A binder for this site has to cover a greasy stretch of helix while accommodating the charged and polar groups around it. The target, an AAA ATPase AAA+ lid domain-containing protein from Euteleostomi, presents alanine, leucine, valine and phenylalanine side chains on that helix, with arginines alongside and acidic loops nearby. The structures and outcomes described here are predictions from a structural model and have not been verified by experiment.

The target sequence was: MGQREQILKLILENESVDHSVNLVDVSRETDGFSGSDLREMCRDAALLCVRDFVHAQNDSPTEDFIRPIHQSDLQKAVGKMKKSKMAGGHGGLLHAALD

The starting design, a 90-residue minibinder, was: DDEEEEEDEEKVERFIRIIIRWFRRRVKDERIIRKFREVLRRALKFKNVDKTRKALRAFFRKYGLSELFLDIVEFLVVDFLKKLRRRRRQ

A model of the two together, with the target as the first chain:
């Protein structure tokens, strides 16, 4: 648990992250995730911010910020990763323990 | 034909301005920023996804920029390129 929290902190150290983000909660929800799973998860969360930026540019081209990552972005990424693992992407949570 | 090309150029330059503004939040060296702008402009002119990925990866490696940062930039640029190449009904 603490190790995954530290990995998440390292992955996100150069990214804009909202102050309300609780990485302890994220680490609790990611039991069995490998370091590469956590990296892909953070990438997916960051890409949600990027997609919002792209969408906002179509509606209001004066926006020039990519919003910081929020807890909801990470929660969505966790859910997506879990769904992918269940759908046979890696054959389940035990796969993360092997890598 | 000429009208679509002018719209694409305007979209490309606006995209570059936005990405460079975002890039400036993380990189302060104006020389690196100028070179990045040149890489973007060439990549978006070629409109080739594979060459664009290679150019971005080479640039990030040269200046020691993080892989997560590369992943974000690569996604933005490739997604934009694919939209420019698509001329289909929605």
């Amino acid at each position: 648990m603490g190790q995954r929290e530290q990995i998440l902190k390292l992955i996100l150290e150069n990214e804009s992250v909202d102050h309300s983000v609780n990485l302890v909660d994220v680490s609790r929800e990611t039991d069995g995730f490998s370091g590469s799973d956590l990296r892909e998860m953070c990438r997916d969360a960051a890409l949600l911010c990027v997609r919002d930026f792209v969408h906002a540019q179509n509606d209001s081209p004066t926006e020039d910020f990519i919003r910081p990552i929020h807890q909801s972005d990470l929660q969505k990424a966790v859910g997506k990763m879990k769904k992918s693992k269940m759908a046979g992407g890696h054959g389940g949570l035990l796969h993360a323990a092997l890598d | 034909d000429d009208e679509e090309e002018e719209e694409d150029e305007e979209k490309v330059e606006r995209f570059i301005r936005i990405i460079i503004r975002w890039f400036r939040r993380r990189v302060k060296d104006e020389r690196i920023i100028r070179k990045f702008r040149e890489v973007l402009r060439r990549a978006l002119k070629f409109k080739n996804v594979d060459k664009t990925r290679k150019a971005l990866r080479a640039f990030f490696r040269k200046y020691g920029l993080s892989e997560l940062f590369l992943d974000i930039v690569e996604f933005l640029v490739v997604d934009f390129l694919k939209k420019l190449r698509r001329r289909r009904r929605q």

The binder engaged the site with two helices. On helix 4, L68 and D71 lay against target R43, while I72, F75 and L76 surrounded target V50. On helix 1, I18 met target F53 and Q57, and R14, R21, W22 and R26 reached the target's loops. Every mutation below is in the binder, and each candidate was made from the running best, initially this design.

The first candidate, R25M with L76V, scored level with the running best and was set aside. R25 on helix 1 had only grazed target F65 and I66, and methionine made no lasting contact. On helix 4, the shorter valine still reached target V50, so little changed at the interface.

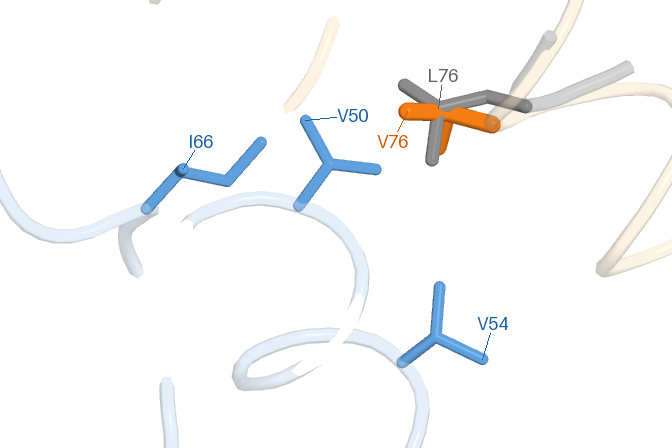
L76V near target V50, V54 and I66, with the old side chain in gray, the new one in orange and target residues in blue. The close-ups each come from a single predicted structure, whose polar contacts are dashed; the text follows the consensus of the predictions, so the two can differ.

D1S with R26L decreased predicted affinity. D1 lay outside the interface, but R26 had formed a salt bridge with target E15 and a hydrogen bond to the backbone of target N14. Leucine's side chain can make neither, which makes R26L the likelier cause, although the model could not place this candidate reliably.

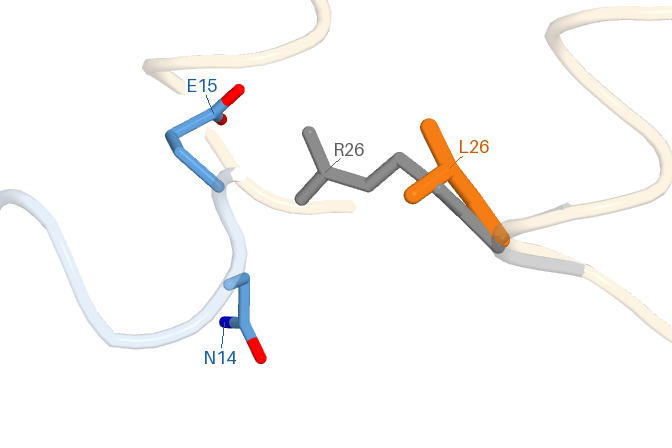
R26L, superimposed on the earlier design's pose, beside target N14 and E15.

Pairing D71F with L76P left predicted affinity about the same, and neither was kept. Phenylalanine lay against target R43 as aspartate had, and proline still touched target V50, despite its tendency to disrupt helices. Binder R26 lost its hydrogen bond to target N14 but packed against target E15. An acid at position 71 therefore seemed dispensable.

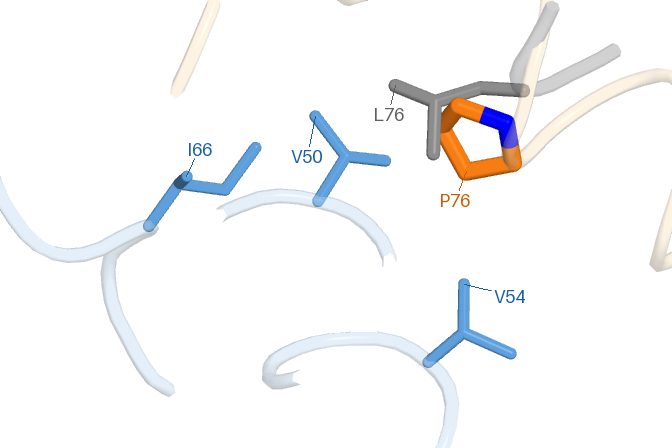
L76P with target V50, V54 and I66.

A candidate carrying I18R, D71E, I72N and F75H scored below the running best. Its placement was uncertain, but the old contacts suggest a reason. I18 had covered target F53, I72 target A46 and V50, and F75 target L47 and V50. Making all three more polar at once probably gave up too much nonpolar packing.

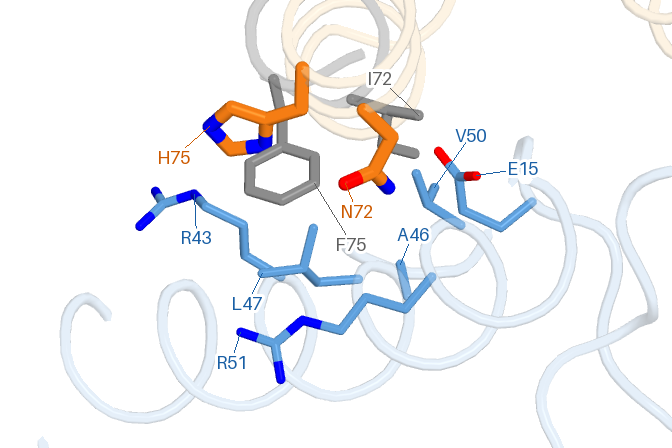
I72N and F75H among target R43, A46, L47, V50 and R51.

With R14Y, R25E, R26G and F75L, predicted affinity decreased, and no dependable binding arrangement emerged. R14 had hydrogen-bonded to target Q57 and the backbone of target P61. Glycine removed the side chain that paired with target E15, and leucine offered less surface than phenylalanine to target L47, V50 and R51. These effects could not be separated.

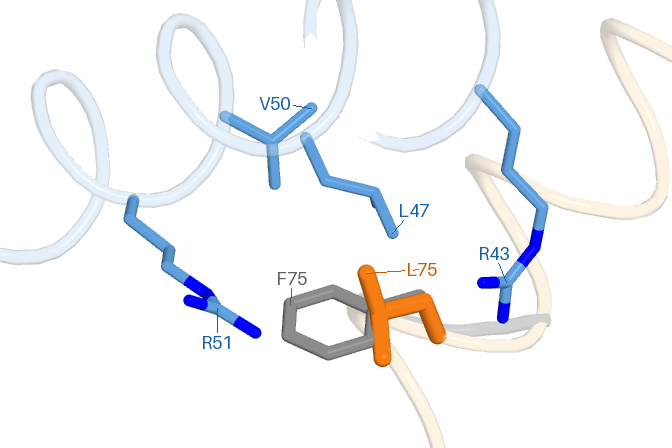
F75L, overlaid on the earlier pose, with target R43, L47, V50 and R51.

The combination of R14K, R26K, L68A and D71L also scored below the running best, with its position on the target unresolved. Lysine keeps arginine's charge but lacks its broad, flat hydrogen-bonding group. Alanine at 68 also removed most of a side chain that had rested on target E15 and R43. Either kind of loss could have mattered.

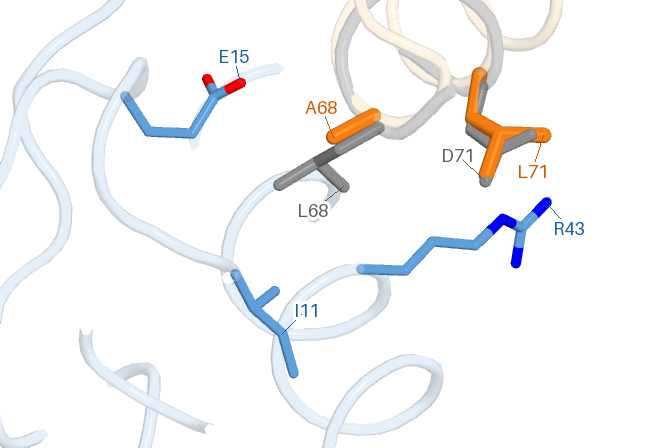
L68A and D71L, laid onto the earlier pose, near target I11, E15 and R43.

Predicted affinity decreased for R14D, R26K, L68R and L76I together. The new contacts could not be modelled with confidence, but charge offers a possible explanation. Aspartate at 14 would face the target's acidic loop around E63 and D64, and arginine at 68 would bring a positive charge close to target R43.

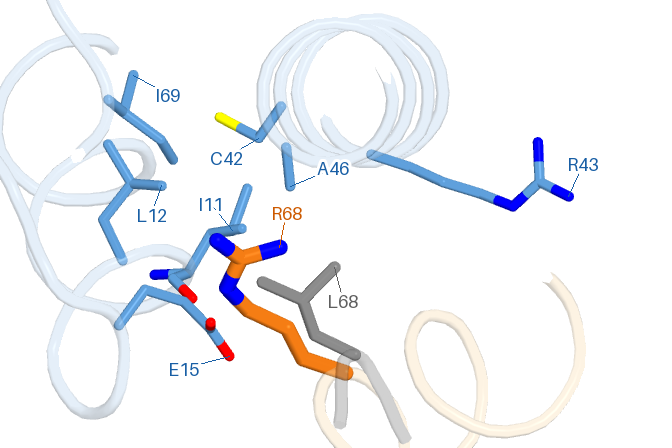
L68R, superimposed on the earlier pose, among target I11, L12, E15, C42, R43 and A46.

Next came I18T, L68E, I72K and F75Q, which scored below the running best and gave no trustworthy model of the complex. All four replaced hydrophobic interface residues with polar or charged ones. Burying such groups costs them their bonds to water, and the surface around target L47, V50 and F53 probably offered little in exchange.

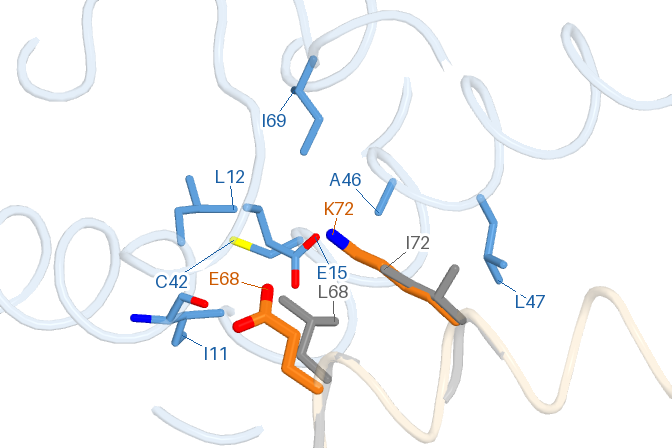
L68E and I72K, overlaid on the earlier pose, with target E15, C42, A46 and L47.

R14Y with R25Q made little difference to predicted affinity and was not adopted. Tyrosine kept a hydrogen bond to target Q57 and packed against it, although the contacts with target P61 disappeared. Glutamine at 25 stayed clear of the target. R14Y was thus tolerable here, which suggests that other mutations had driven the decrease when it appeared earlier.

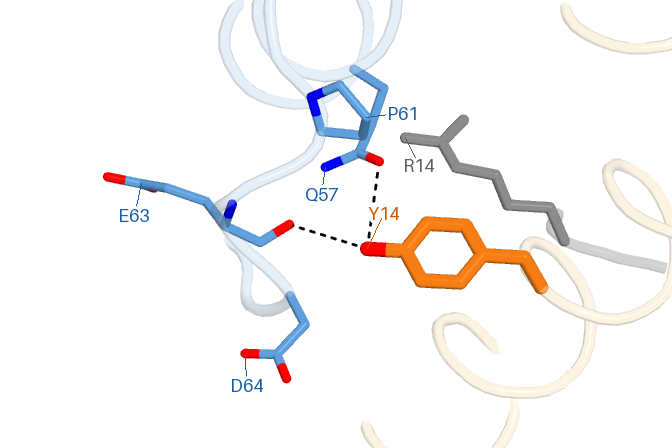
R14Y beside target Q57, P61, E63 and D64.

W22Y with I72Q produced a large increase in predicted affinity and became the running best. Tyrosine preserved the packing on target I66 with a smaller ring. Glutamine still lay against target A46 and V50, and it added a hydrogen bond to the backbone of A46. A polar group can suit a greasy surface when it finds a partner like this.

Elsewhere, binder S66 gained a hydrogen bond to target E15, L68 reached target C42, and F75 reached target V54, while R26 lost its bond to target N14. The interface seems to have settled more closely, but neither mutation can be credited alone.

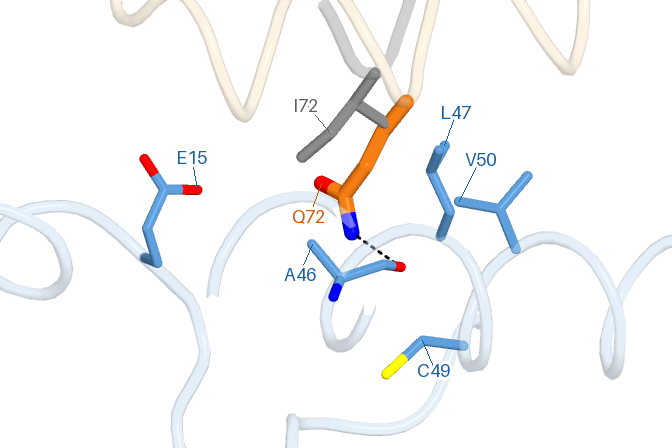
I72Q with target A46, L47, C49 and V50.

Introducing R26N and Q72M decreased predicted affinity. Asparagine hydrogen-bonded to the backbone of target N14 but gave up the salt bridge with target E15, and binder S66 lost its bond to E15 too. Methionine packed on target A46, L47 and V50 without glutamine's backbone hydrogen bond. The new contacts apparently did not repay the polar ones lost.

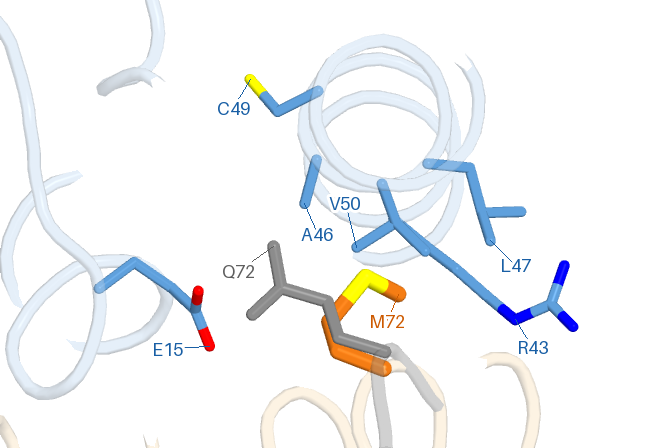
Q72M near target R43, A46, L47 and V50.

R14K, R26Y, F69M and D71P together scored far below the running best, and the model found no convincing placement. The mutations removed the arginines that bonded to target Q57 and E15, along with a salt bridge that D71 now made to target R43. Proline may also have distorted helix 4. F69 had only brushed target E15.

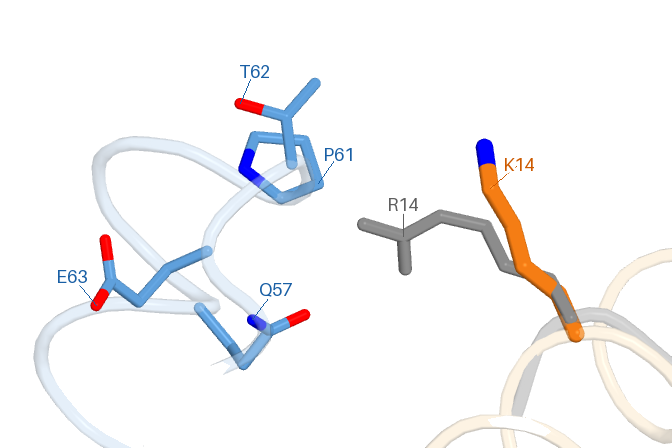
R14K, laid onto the earlier pose, beside target Q57, P61, T62 and E63.

For V49P with L68I, predicted affinity increased sharply, and both were carried into the new running best. Position 49, on helix 3, made no lasting target contact before or after. Isoleucine kept the packing on target E15, C42 and R43 but no longer reached target I11, and binder F75 lost touch with target L47. The contacts do not explain the gain, which might reflect a subtler fit or an effect on the binder's own fold.

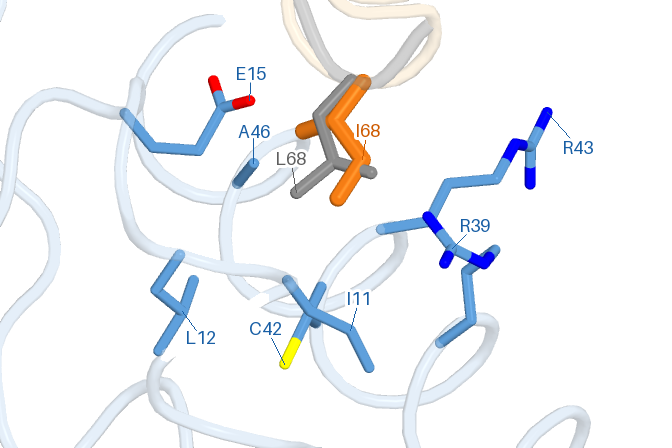
L68I among target I11, E15, R39, C42, R43 and A46.

The pair Y22M and L76K scored far below the running best, leaving the bound arrangement in doubt. Y22 had rested on target I66, and L76 by now covered both V50 and F53 of the target. Lysine would put a charge against that nonpolar patch, a plausible penalty, though losing the ring at 22 may have contributed.

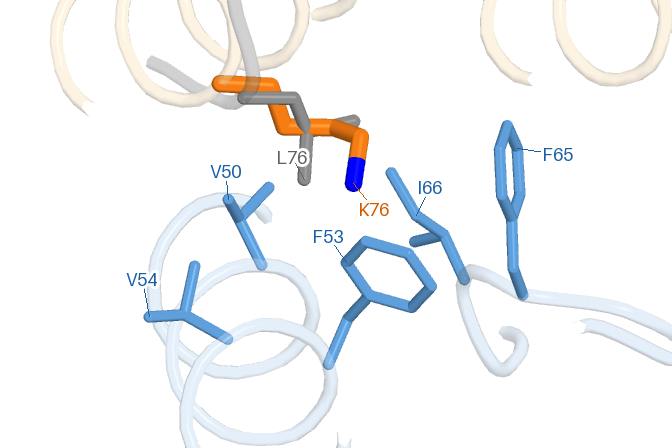
L76K with target V50, F53, V54, F65 and I66.

S66T with L76A brought a steep decrease in predicted affinity. Threonine, in the loop before helix 4, retained the hydrogen bond to target E15. Alanine, however, lost target F53 and only skimmed target V50 and V54, although binder F75 regained target L47. The likeliest cause was a gap at position 76. Valine and proline had been tolerated there, but they are larger than alanine and were tried before L76 reached target F53.

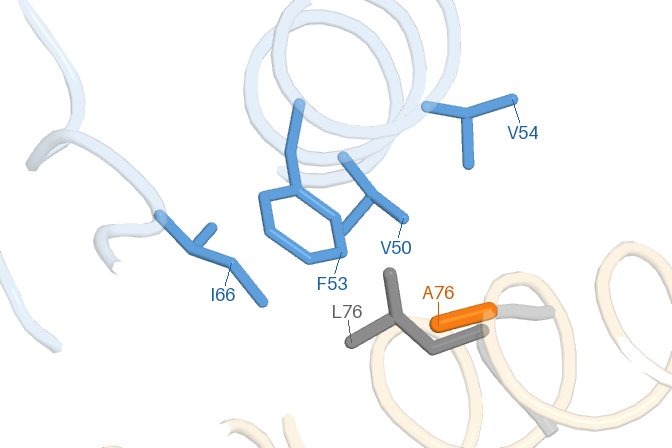
L76A facing target V50, F53, V54 and I66.

A candidate combining D1S, D2P, F15L and D71A scored above the running best and replaced it. Binder positions 1, 2 and 15 had no sustained target contact in either form. Alanine, which favors helices, kept the packing on target R43 while giving up the salt bridge.

Along helix 1, R14 gained a salt bridge with target D64, and R21 exchanged its own salt bridge with D64 for a bond to that residue's backbone. Y22 gained a hydrogen bond to the backbone of target I66 as R25 lost one. This rearrangement may have helped, but no single mutation can be assigned the gain.

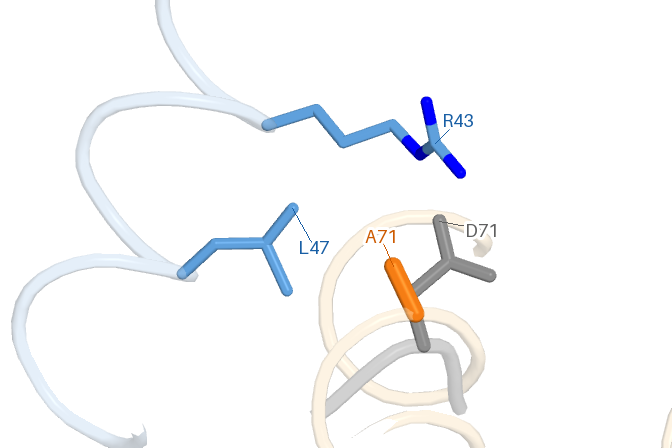
D71A beside target R43 and L47.

Predicted affinity decreased with R14K, I18M, E67D and L76I. Lysine held none of arginine's bonds to target Q57, P61, E63 and D64, and methionine kept target F53 but lost D64. On helix 4, aspartate formed a salt bridge with target R39, which E67 had hardly reached, and isoleucine preserved the packing on target V50 and F53. The losses on helix 1 probably outweighed the new ion pair.

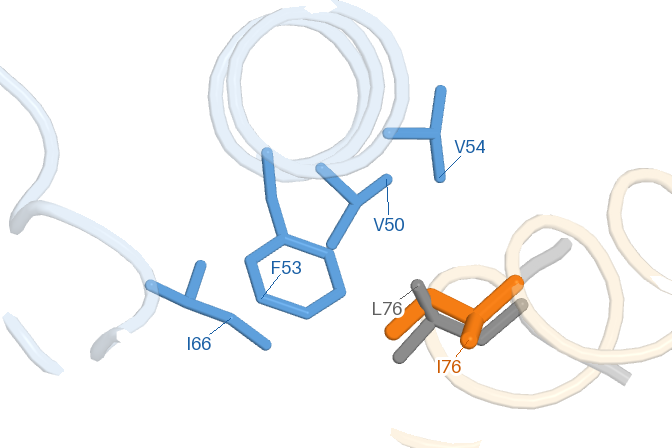
L76I with target V50, F53, V54 and I66.

E3A with A58R scored on a par with the running best, which stayed in place. These positions, on helices 1 and 3, had no persistent contact with the target before or after mutation, consistent with the unchanged result.

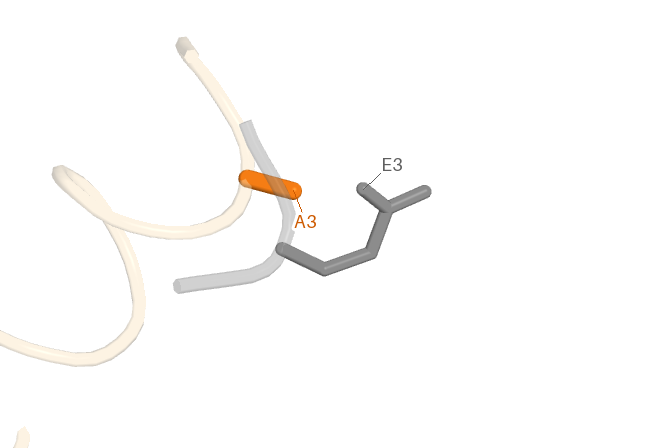
E3A, with no target residue close enough to be drawn.

E74I with F75Y left predicted affinity essentially unchanged and was not kept. Position 74 remained off the interface. Tyrosine covered target L47, V50, R51 and V54 just as phenylalanine had, suggesting that the ring did the work and the added hydroxyl mattered little.

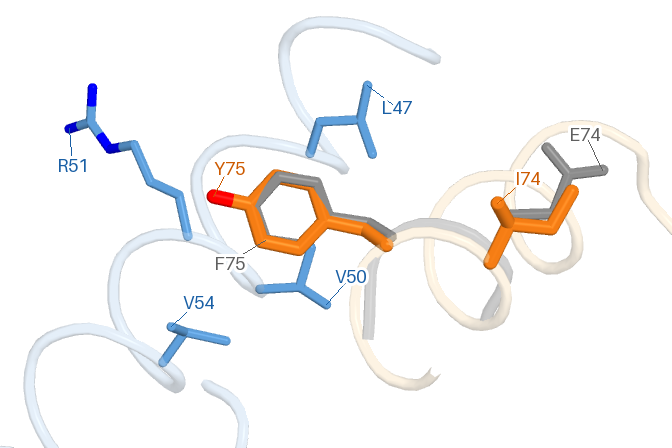
F75Y and E74I near target L47, V50, R51 and V54.

The best design overall carried D1S, D2P, F15L, W22Y, V49P, L68I, D71A and I72Q. It scored far above the starting design, and its interface was modelled with confidence.

Its sequence was: SPEEEEEDEEKVERLIRIIIRYFRRRVKDERIIRKFREVLRRALKFKNPDKTRKALRAFFRKYGLSEIFLAQVEFLVVDFLKKLRRRRRQ

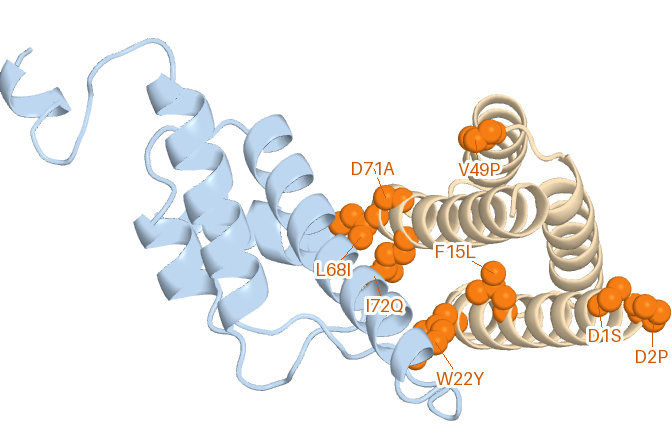
The whole final complex, with the target in pale blue, the binder in pale orange and the side chains that differ from the start as orange spheres.

For this target, the predictions favor a nonpolar core secured by well-placed hydrogen bonds. On binder helix 4, that means isoleucine at 68 against target C42 and R43, an aromatic ring at 75 across target L47, V50, R51 and V54, and a leucine-sized side chain at 76 over target V50 and F53. Glutamine at 72 is favored as a residue that both packs and bonds to the backbone of target A46. Alanine suffices at 71, with no need for a salt bridge to target R43.

On binder helix 1, the predictions favor isoleucine at 18 against target F53 and tyrosine at 22 against target I66. Arginines at 14 and 21 engage the target loop around D64, while R26 and the binder's loop residue S66 hold target E15.

The changes to avoid, judging from candidates that each carried several mutations, are making the core broadly polar, placing lysine or alanine at 76, replacing R26, and treating lysine as a substitute for R14. Every candidate containing one of these had lower predicted affinity than the running best.